Editing a nanobody against a DUF4468 domain-containing protein

The target is a DUF4468 domain-containing protein from Bacteroidota, or possibly one domain of it. The binding site consists of a loop and a nearby helical stretch.

Target sequence: MIKYLAIFSLLVLPNLITAQEEEDPKKMFRDIVNVQVDRAKYSTPKAKPEPVVEDPKNKKKKKYVEEIPVEPEPDTLPPDMPAPAAEIIKRAQAWYVAPVPSKKFVKSNGSNSGKSVTCSATFIFKQKVLNPESECDGKIILDISIEAKEGKYRYTVKNIKHVATKPGMSGGDIYAIVPECGSMKINDRTWKLIKNESLKAGQIIVDDIKAFMKEEVPEKNDEW

Starting nanobody: QVQLQESGGGLVQAGGSLRLSCAASGYDFSDDELGWYRQAPGKEREFVAAIGWDGSTDYADSVKGRFTISRDNAKNTVYLQMNSLKPEDTAVYYCAALPDDEEGTIYWGQGTQVTVSS

In silico complex, binder last:
């Protein structure tokens, strides 16, 4: 409704249209990753051959019953198969609760559905600089989503922001040309450092997701 | 063994100029943040100017517009051009190098005296 008002050449305030957020793919980490699983784990065992029973009306022939092993012969198994969506979302949910290697970041505000996991990640930001008035130590905060489909997932790392511990020293959106607090408080050199560290943080998250999502979640003993 | 050696200090009249130099030996600081601090008698060491590896600069408010920091990576040297000197600029000036590493240890020079007379 609101967009049609702007399209109809009404003299509508631009703020109605600008309330619709656009995702700029240049301002995020996003890609699709194919996931495969071992076919043998998801294959149906070979059916037993039907027993051969003697036909009482045909006295000339006898049939025999043979049982063959349930396990398939593995010497020519097909390659891996696309992972079921249920396995992929299970891995994504497990990723959120798993400990972060080396405690490089903290995951929080997790939300999940049968199709996706979302959360925030926080890196501690500390950058030593020679001017003590330019200290903007704090956090890099990133929004993460993992969306699962049959055989694949899409990760997104976006809304990457610098939030300083000192009031009024936050740079905000790392893709902005000018820091939120202004270039007089965060000079160009420091802003470039913040951007570079934030991009490294985004890549660390991507690498952690991709490494984790390659492996099946270990089964828990749910024998209650 | 990192050594930073300052030069160019001395006595100058108010309104005059000096150029400080700092050369590193045993260490290539092309990737480091470089800077100058100063310490007046009875005062704590204070920040003067810094220059990043990418050439970006930062200055204390008290010296903006009067001092210019620059670097020459080929000579492994950082400079401080000091113009319109005031008696308040009288101090020992120290060169500083801050490596881009997780430890953040600042390497300091031995200092050079700058005295600005009225």
């Amino acid at each position: 409704m609101i967009k049609y008002l702007a399209i109809f050449s009404l003299l509508v305030l631009p703020n109605l249209i600008t309330a619709q957020e656009e995702e700029d793919p240049k301002k995020m980490f996003r890609d699709i990753v194919n996931v495969q699983v071992d076919r043998a784990k998801y294959s149906t065992p070979k059916a037993k051959p039907e027993p051969v029973v003697e036909d009482p009306k045909n006295k000339k022939k006898k049939k025999y019953v043979e049982e063959i092993p349930v396990e398939p012969e593995p010497d020519t198994l097909p390659p891996d198969m696309p992972a079921p969506a249920a396995e992929i979302i299970k891995r994504a949910q497990a990723w959120y609760v798993a400990p972060v290697p080396s405690k490089k970041f903290v995951k929080s505000n997790g939300s999940n559905s049968g199709k996706s996991v979302t959360c925030s990640a926080t890196f501690i930001f500390k950058q030593k600089v020679l001017n003590p008035e330019s200290e903007c130590d704090g956090k890099i905060i990133l929004d993460i989503s993992i969306e699962a489909k049959e055989g694949k997932y899409r990760y997104t790392v976006k809304n990457i922001k610098h939030v300083a511990t000192k009031p009024g020293m936050s740079g905000g959106d790392i893709y902005a040309i000018v820091p939120e607090c202004g270039s007089m408080k965060i000079n160009d050199r420091t802003w470039k450092l913040i951007k570079n560290e934030s991009l490294k943080a985004g890549q660390i998250i991507v690498d952690d997701i991709k490494a984790f999502m390659k492996e099946e979640v270990p089964e828990k003993n749910d024998e209650w | 063994q990192v050594q930073l050696q300052e030069s160019g200090g001395g006595l100058v009249q108010a309104g005059g100029s000096l150029r400080l130099s700092c050369a590193a030996s045993g260490y290539d600081f092309s990737d480091d943040e470089l800077g100058w601090y100063r310490q007046a008698p009875g005062k704590e060491r204070e920040f003067v100017a810094a220059i990043g590896w990418d050439g970006s600069t930062d200055y204390a408010d008290s010296v903006k517009g009067r001092f210019t920091i620059s670097r020459d990576n080929a000579k492994n040297t950082v400079y401080l051009q000091m113009n319109s000197l005031k008696p308040e600029d009288t101090a020992v000036y120290y060169c500083a190098a801050l490596p881009d590493d997780e430890e953040g240890t600042i390497y300091w020079g031995q200092g050079t005296q700058v005295t600005v007379s009225s």

All structures and outcomes here are computed, not measured, and real binding may differ. Numbering runs sequentially along each chain rather than following an antibody scheme. Every residue named from 127 upward is the target's, and the rest are the binder's.

At the start, the binder surrounds target Leu130 with Glu33, Phe47, Ala50, Ala96, Leu98 and Ile106, while Glu33 and Tyr37 hydrogen-bond to that leucine's backbone. Each variant is made from the best design so far, called the parent.

In CDR2, Asp54 forms a salt bridge with target Lys192, and Ser56 grazes Arg189. How does D54F/S56Y affect recognition of the target?

Result: Predicted recognition suffers, and the parent stays. The binder shifts, setting Phe54 against Asn196, Glu197 and Lys200, and Tyr56 against Leu193, while Asp58 pairs with Arg189. These gains may not repay the lost salt bridge and altered fit.

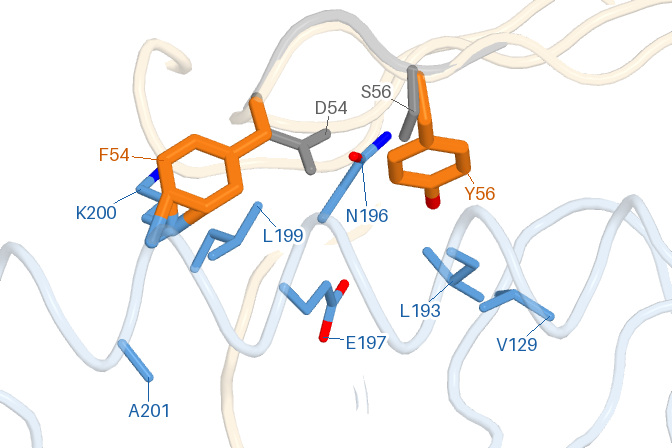
D54F/S56Y near target Leu193, Asn196, Glu197 and Lys200, with the old binder laid onto the new pose (old side chains gray, new ones orange, target residues blue). Throughout, dashed lines are the polar contacts of just the one model drawn; some don't hold up in repeat predictions, and the text doesn't count them.

Gly35, in CDR1, lightly touches target Leu130. Is G35D predicted to improve on the parent?

Result: No, it is a large step backward, and the binder cannot be placed reliably. A charged side chain probably fits poorly so near the enclosed leucine.

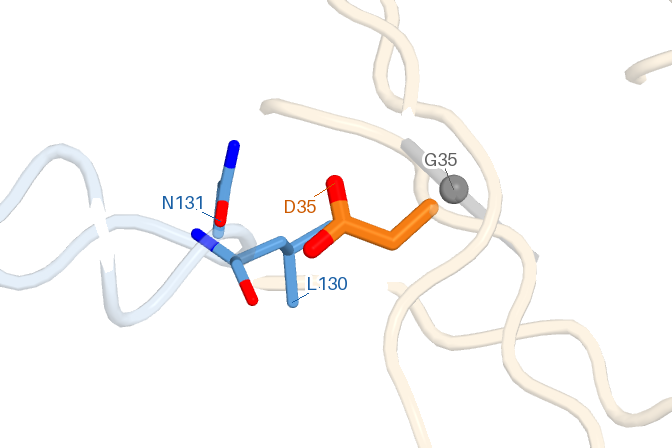
G35D laid onto the parent's pose, beside target Leu130 and Asn131.

Asp54 pairs with target Lys192, and Leu98 in CDR3 lies against Lys128, Val129 and Leu130. Suppose D54E/L98F is introduced: what happens to binding?

Result: It is predicted to weaken greatly, and no dependable complex emerges. The rigid ring may crowd the target loop, though the longer acid could also contribute.

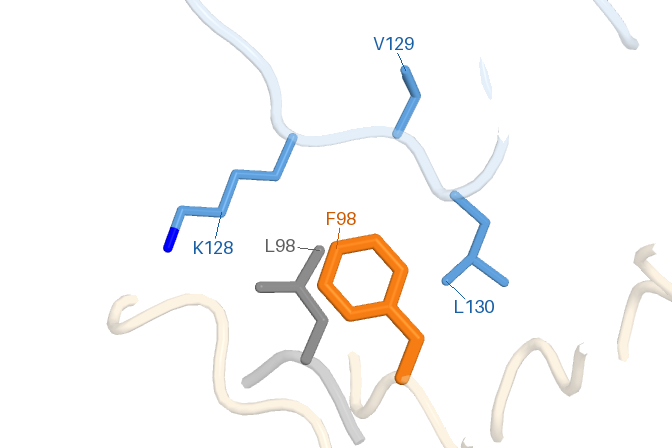
L98F beside target Lys128, Val129 and Leu130.

Asp58, in CDR2, hydrogen-bonds to target Asn131 and Ser134, and Leu98 rests along Lys128 to Leu130. What does D58G/L98R do to recognition?

Result: Predicted recognition improves, and this variant becomes the parent. Arg98 keeps the leucine's contacts and adds a hydrogen bond to the Lys128 backbone, while Gly58 only brushes Asn131. The pose shifts, with Asp31 gaining a salt bridge and a backbone hydrogen bond to Arg189, and Glu33 bonding to the Asn131 backbone. Arginine's long stem and polar tip plausibly suit this loop, but neither edit can be credited alone.

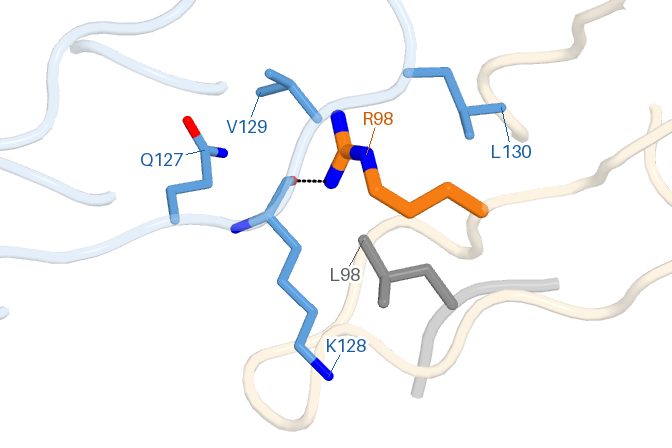
L98R beside target Gln127, Lys128, Val129 and Leu130.

Asp100, in CDR3, lies against target Arg189 and forms a salt bridge with it. Is D100Y expected to be an improvement?

Result: Yes, and it is carried forward with D58G/L98R. Tyr100 stays against Arg189 and hydrogen-bonds to Asn187. A broad ring beside the arginine, together with the new bond, apparently outweighs the lost charge pair.

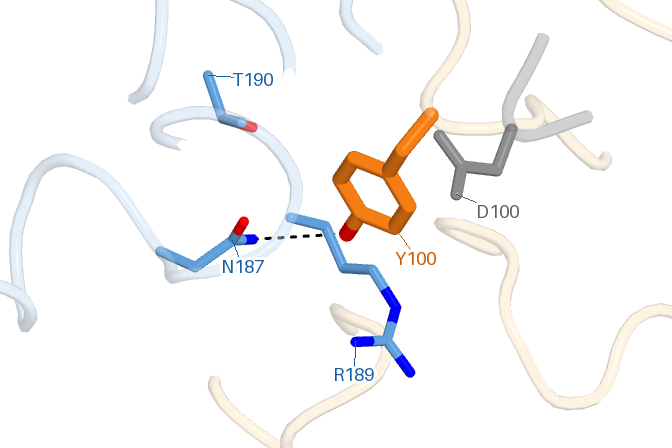
D100Y beside target Asn187, Arg189 and Thr190.

Arg98 lines the target loop and bonds to the Lys128 backbone. Glu102, also in CDR3, pairs with Lys200 but touches the like-charged Glu197. If R98D/E102S is introduced, what becomes of binding?

Result: Predicted binding falls sharply, with no reliable placement. Aspartate probably cannot replace arginine's reach or hydrogen bond, and serine cannot form the salt bridge. Either loss could matter.

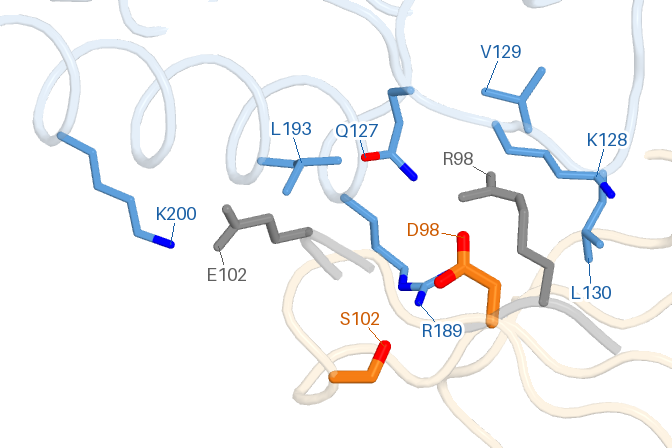
R98D/E102S with target Lys128, Val129, Leu130 and Lys200.

Glu33, in CDR1, touches target Leu130 and hydrogen-bonds to the backbone there and at Asn131. How does recognition respond to E33Y?

Result: Predicted recognition suffers badly, and the pose becomes uncertain. A bulky ring is unlikely to reproduce the carboxylate's hold on the backbone.

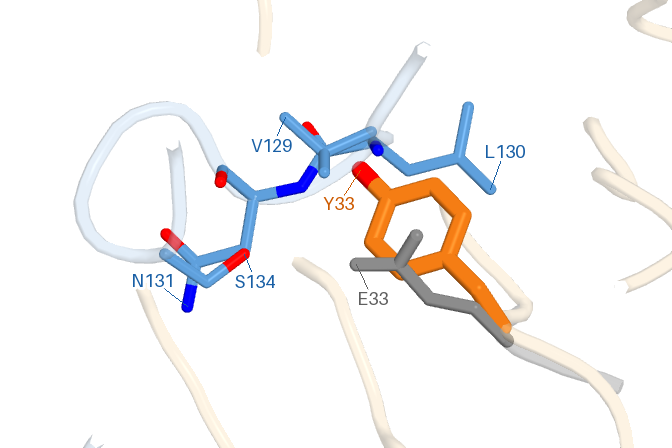
E33Y laid onto the parent's pose, near target Leu130 and Asn131.

Glu33 holds that same backbone, while the main chain of Asp101 in CDR3 bonds to target Gln127. Is E33D/D101E predicted to surpass the parent?

Result: No, it falls far behind. Asp33 scarcely reaches Leu130, and Glu101 makes no lasting contact. Tyr37 loses its packing against Leu130, and Glu102 its salt bridge. The shorter acid at 33 may loosen the grip on the loop, though the two edits are not separated.

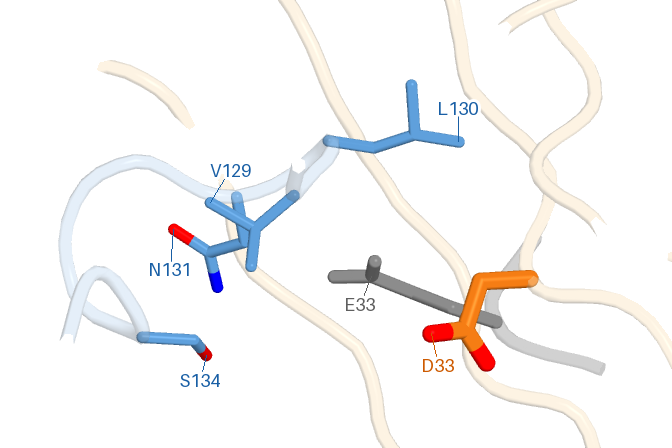
E33D beside target Val129, Leu130, Asn131 and Ser134.

Trp53 in CDR2 and Tyr100 both lean on target Arg189, and Tyr100 also bonds to Asn187. Suppose the binder takes W53D/Y100D: how does binding change?

Result: It is expected to weaken. Asp100 regains its salt bridge but lacks the Asn187 bond, and Asp53 hardly meets Arg189. As with D100Y, this suggests that aromatic contact serves better here than extra negative charge.

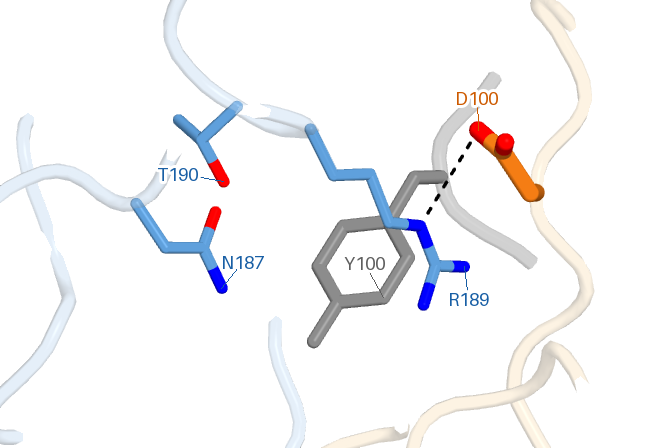
Y100D beside target Asn187, Arg189 and Thr190.

Leu34, in CDR1, grazes target Leu130, while Arg98 runs along Lys128 to Leu130 and bonds to the loop's backbone. What is the effect of L34S/R98P on recognition?

Result: Modelled recognition suffers greatly. Ser34 still grazes Leu130, but Pro98 keeps only its Leu130 contact. Ile106 leaves Lys128, and Asp32 replaces Asp31 as the partner of Arg189. Proline cannot donate the hydrogen bond and may distort CDR3, while serine may unsettle the binder's own packing.

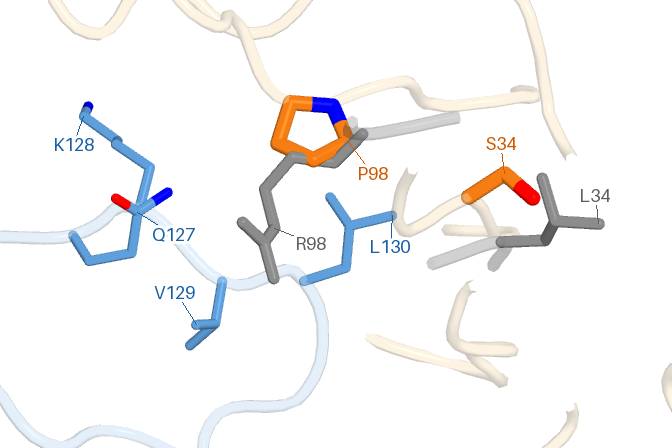
L34S/R98P with target Gln127, Lys128, Val129 and Leu130.

Ala50, in CDR2, sits against target Leu130 and Asn131. Does A50N come out ahead of the parent in the prediction?

Result: No, it is a large setback, leaving no trustworthy pose. Asparagine is probably too large for this snug spot, and its polarity may also be unwelcome.

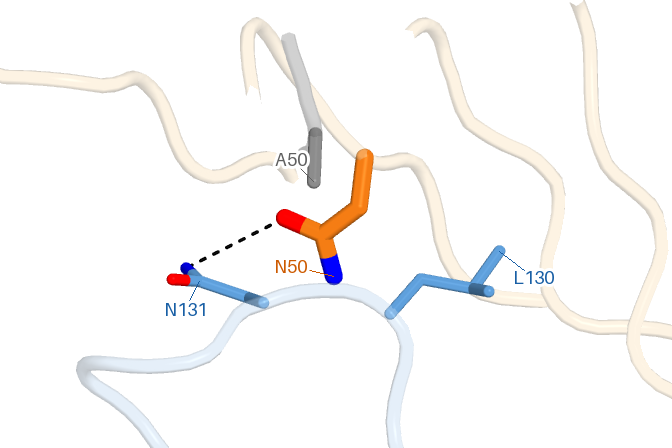
A50N beside target Leu130 and Asn131.

In CDR1, Asp31 forms a salt bridge with target Arg189, and Leu34 brushes Leu130. What happens to binding with D31L/L34E?

Result: It is predicted to weaken. Leu31 only skims Arg189, and Glu34 remains marginal to Leu130. The lost salt bridge is a plausible cause, although a charge at 34 might disturb the binder itself.

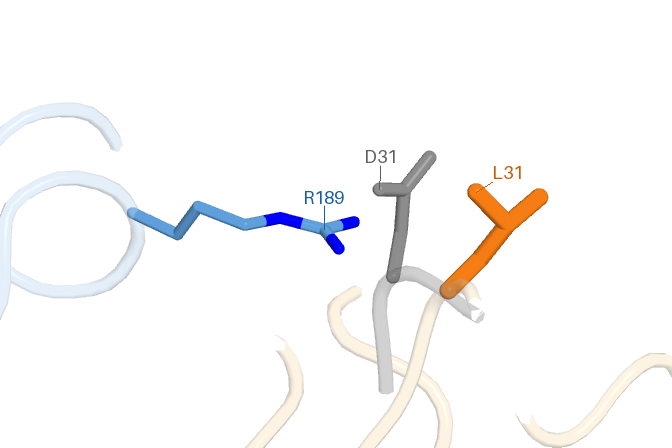
D31L beside target Arg189.

Gly35 just reaches target Leu130, and Tyr100 contacts Asn187 and Arg189. How does G35V/Y100E affect recognition?

Result: Predicted recognition drops steeply, and the binder has no convincing position. Both edits echo earlier setbacks, adding bulk at 35 and placing an acid at 100, so both may contribute.

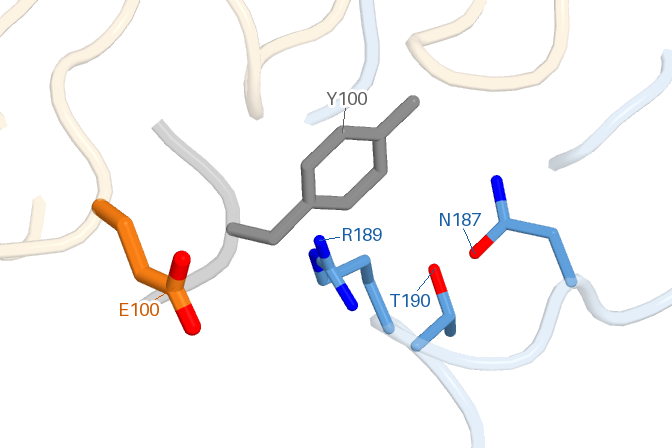
Y100E laid onto the parent's pose, near target Asn187, Arg189 and Thr190.

Glu33 bonds to the backbone of target Leu130 and Asn131, and Leu34 has only slight contact with Leu130. Is E33D/L34G a predicted improvement?

Result: No, it is a step backward. Asp33 touches Leu130 but makes neither hydrogen bond. Tyr100 gains contact with Thr190, but Asp31 loses its salt bridge, and Tyr37 and Arg98 lose some loop packing. Both variants with Asp33 lose the backbone bonds, suggesting that reach matters as well as charge.

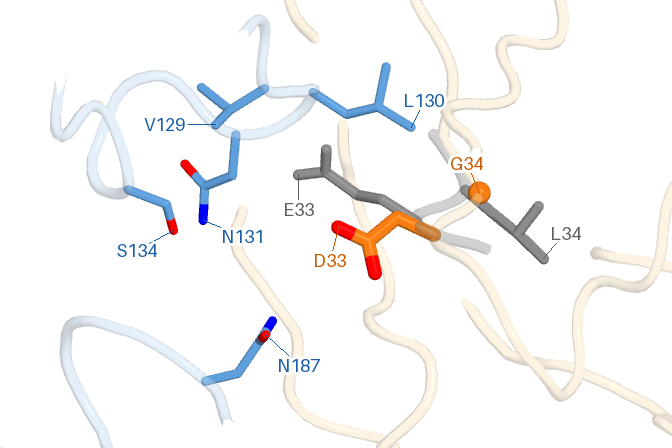
E33D/L34G near target Val129, Leu130 and Asn131.

Ala50 nestles against target Leu130 and Asn131. Suppose A50M is introduced: what happens to binding?

Result: It is predicted to weaken greatly, with no dependable pose. Since both polar asparagine and nonpolar methionine fare badly, size is the likelier obstacle.

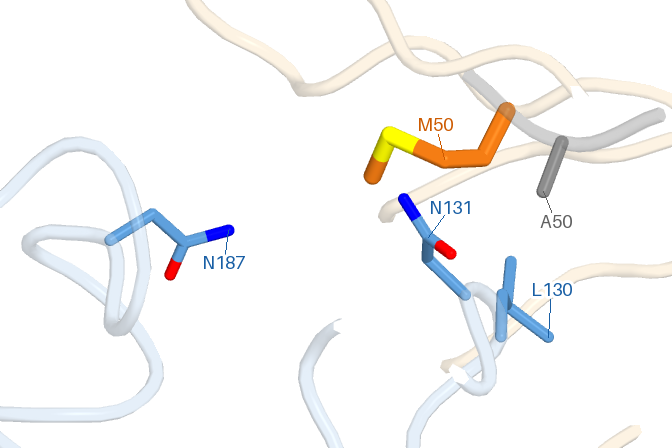
A50M near target Leu130, Asn131 and Asn187.

The best design overall is D58G/L98R/D100Y. It is predicted to be far better than the start, and its modelled interface is moderately confident.

Final sequence: QVQLQESGGGLVQAGGSLRLSCAASGYDFSDDELGWYRQAPGKEREFVAAIGWDGSTGYADSVKGRFTISRDNAKNTVYLQMNSLKPEDTAVYYCAARPYDEEGTIYWGQGTQVTVSS

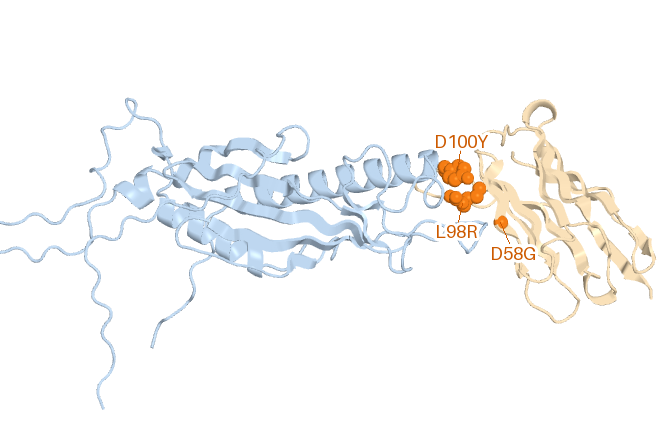
The final complex, with the target pale blue, the binder pale orange and the side chains that differ from the start as orange spheres.

The predictions favor a close fit around target Leu130, built from aromatic Tyr37 and Phe47, small Gly35, Ala50 and Ala96, and nonpolar Ile106. They also favor side chains long enough to hydrogen-bond to the loop's backbone: glutamate at 33 and arginine at 98, the latter tested only alongside Gly58. Around target Arg189, the preferred arrangement combines acidic Asp31 with aromatic Trp53 and Tyr100, while Glu102 pairs with target Lys200.

Single edits argue most directly against larger residues at 50, aspartate at 35 and tyrosine at 33. Paired edits also caution against valine at 35, shortening Glu33, replacing Leu34 or Arg98, removing the charge at 31, and trading the aromatic rings beside Arg189 for acids.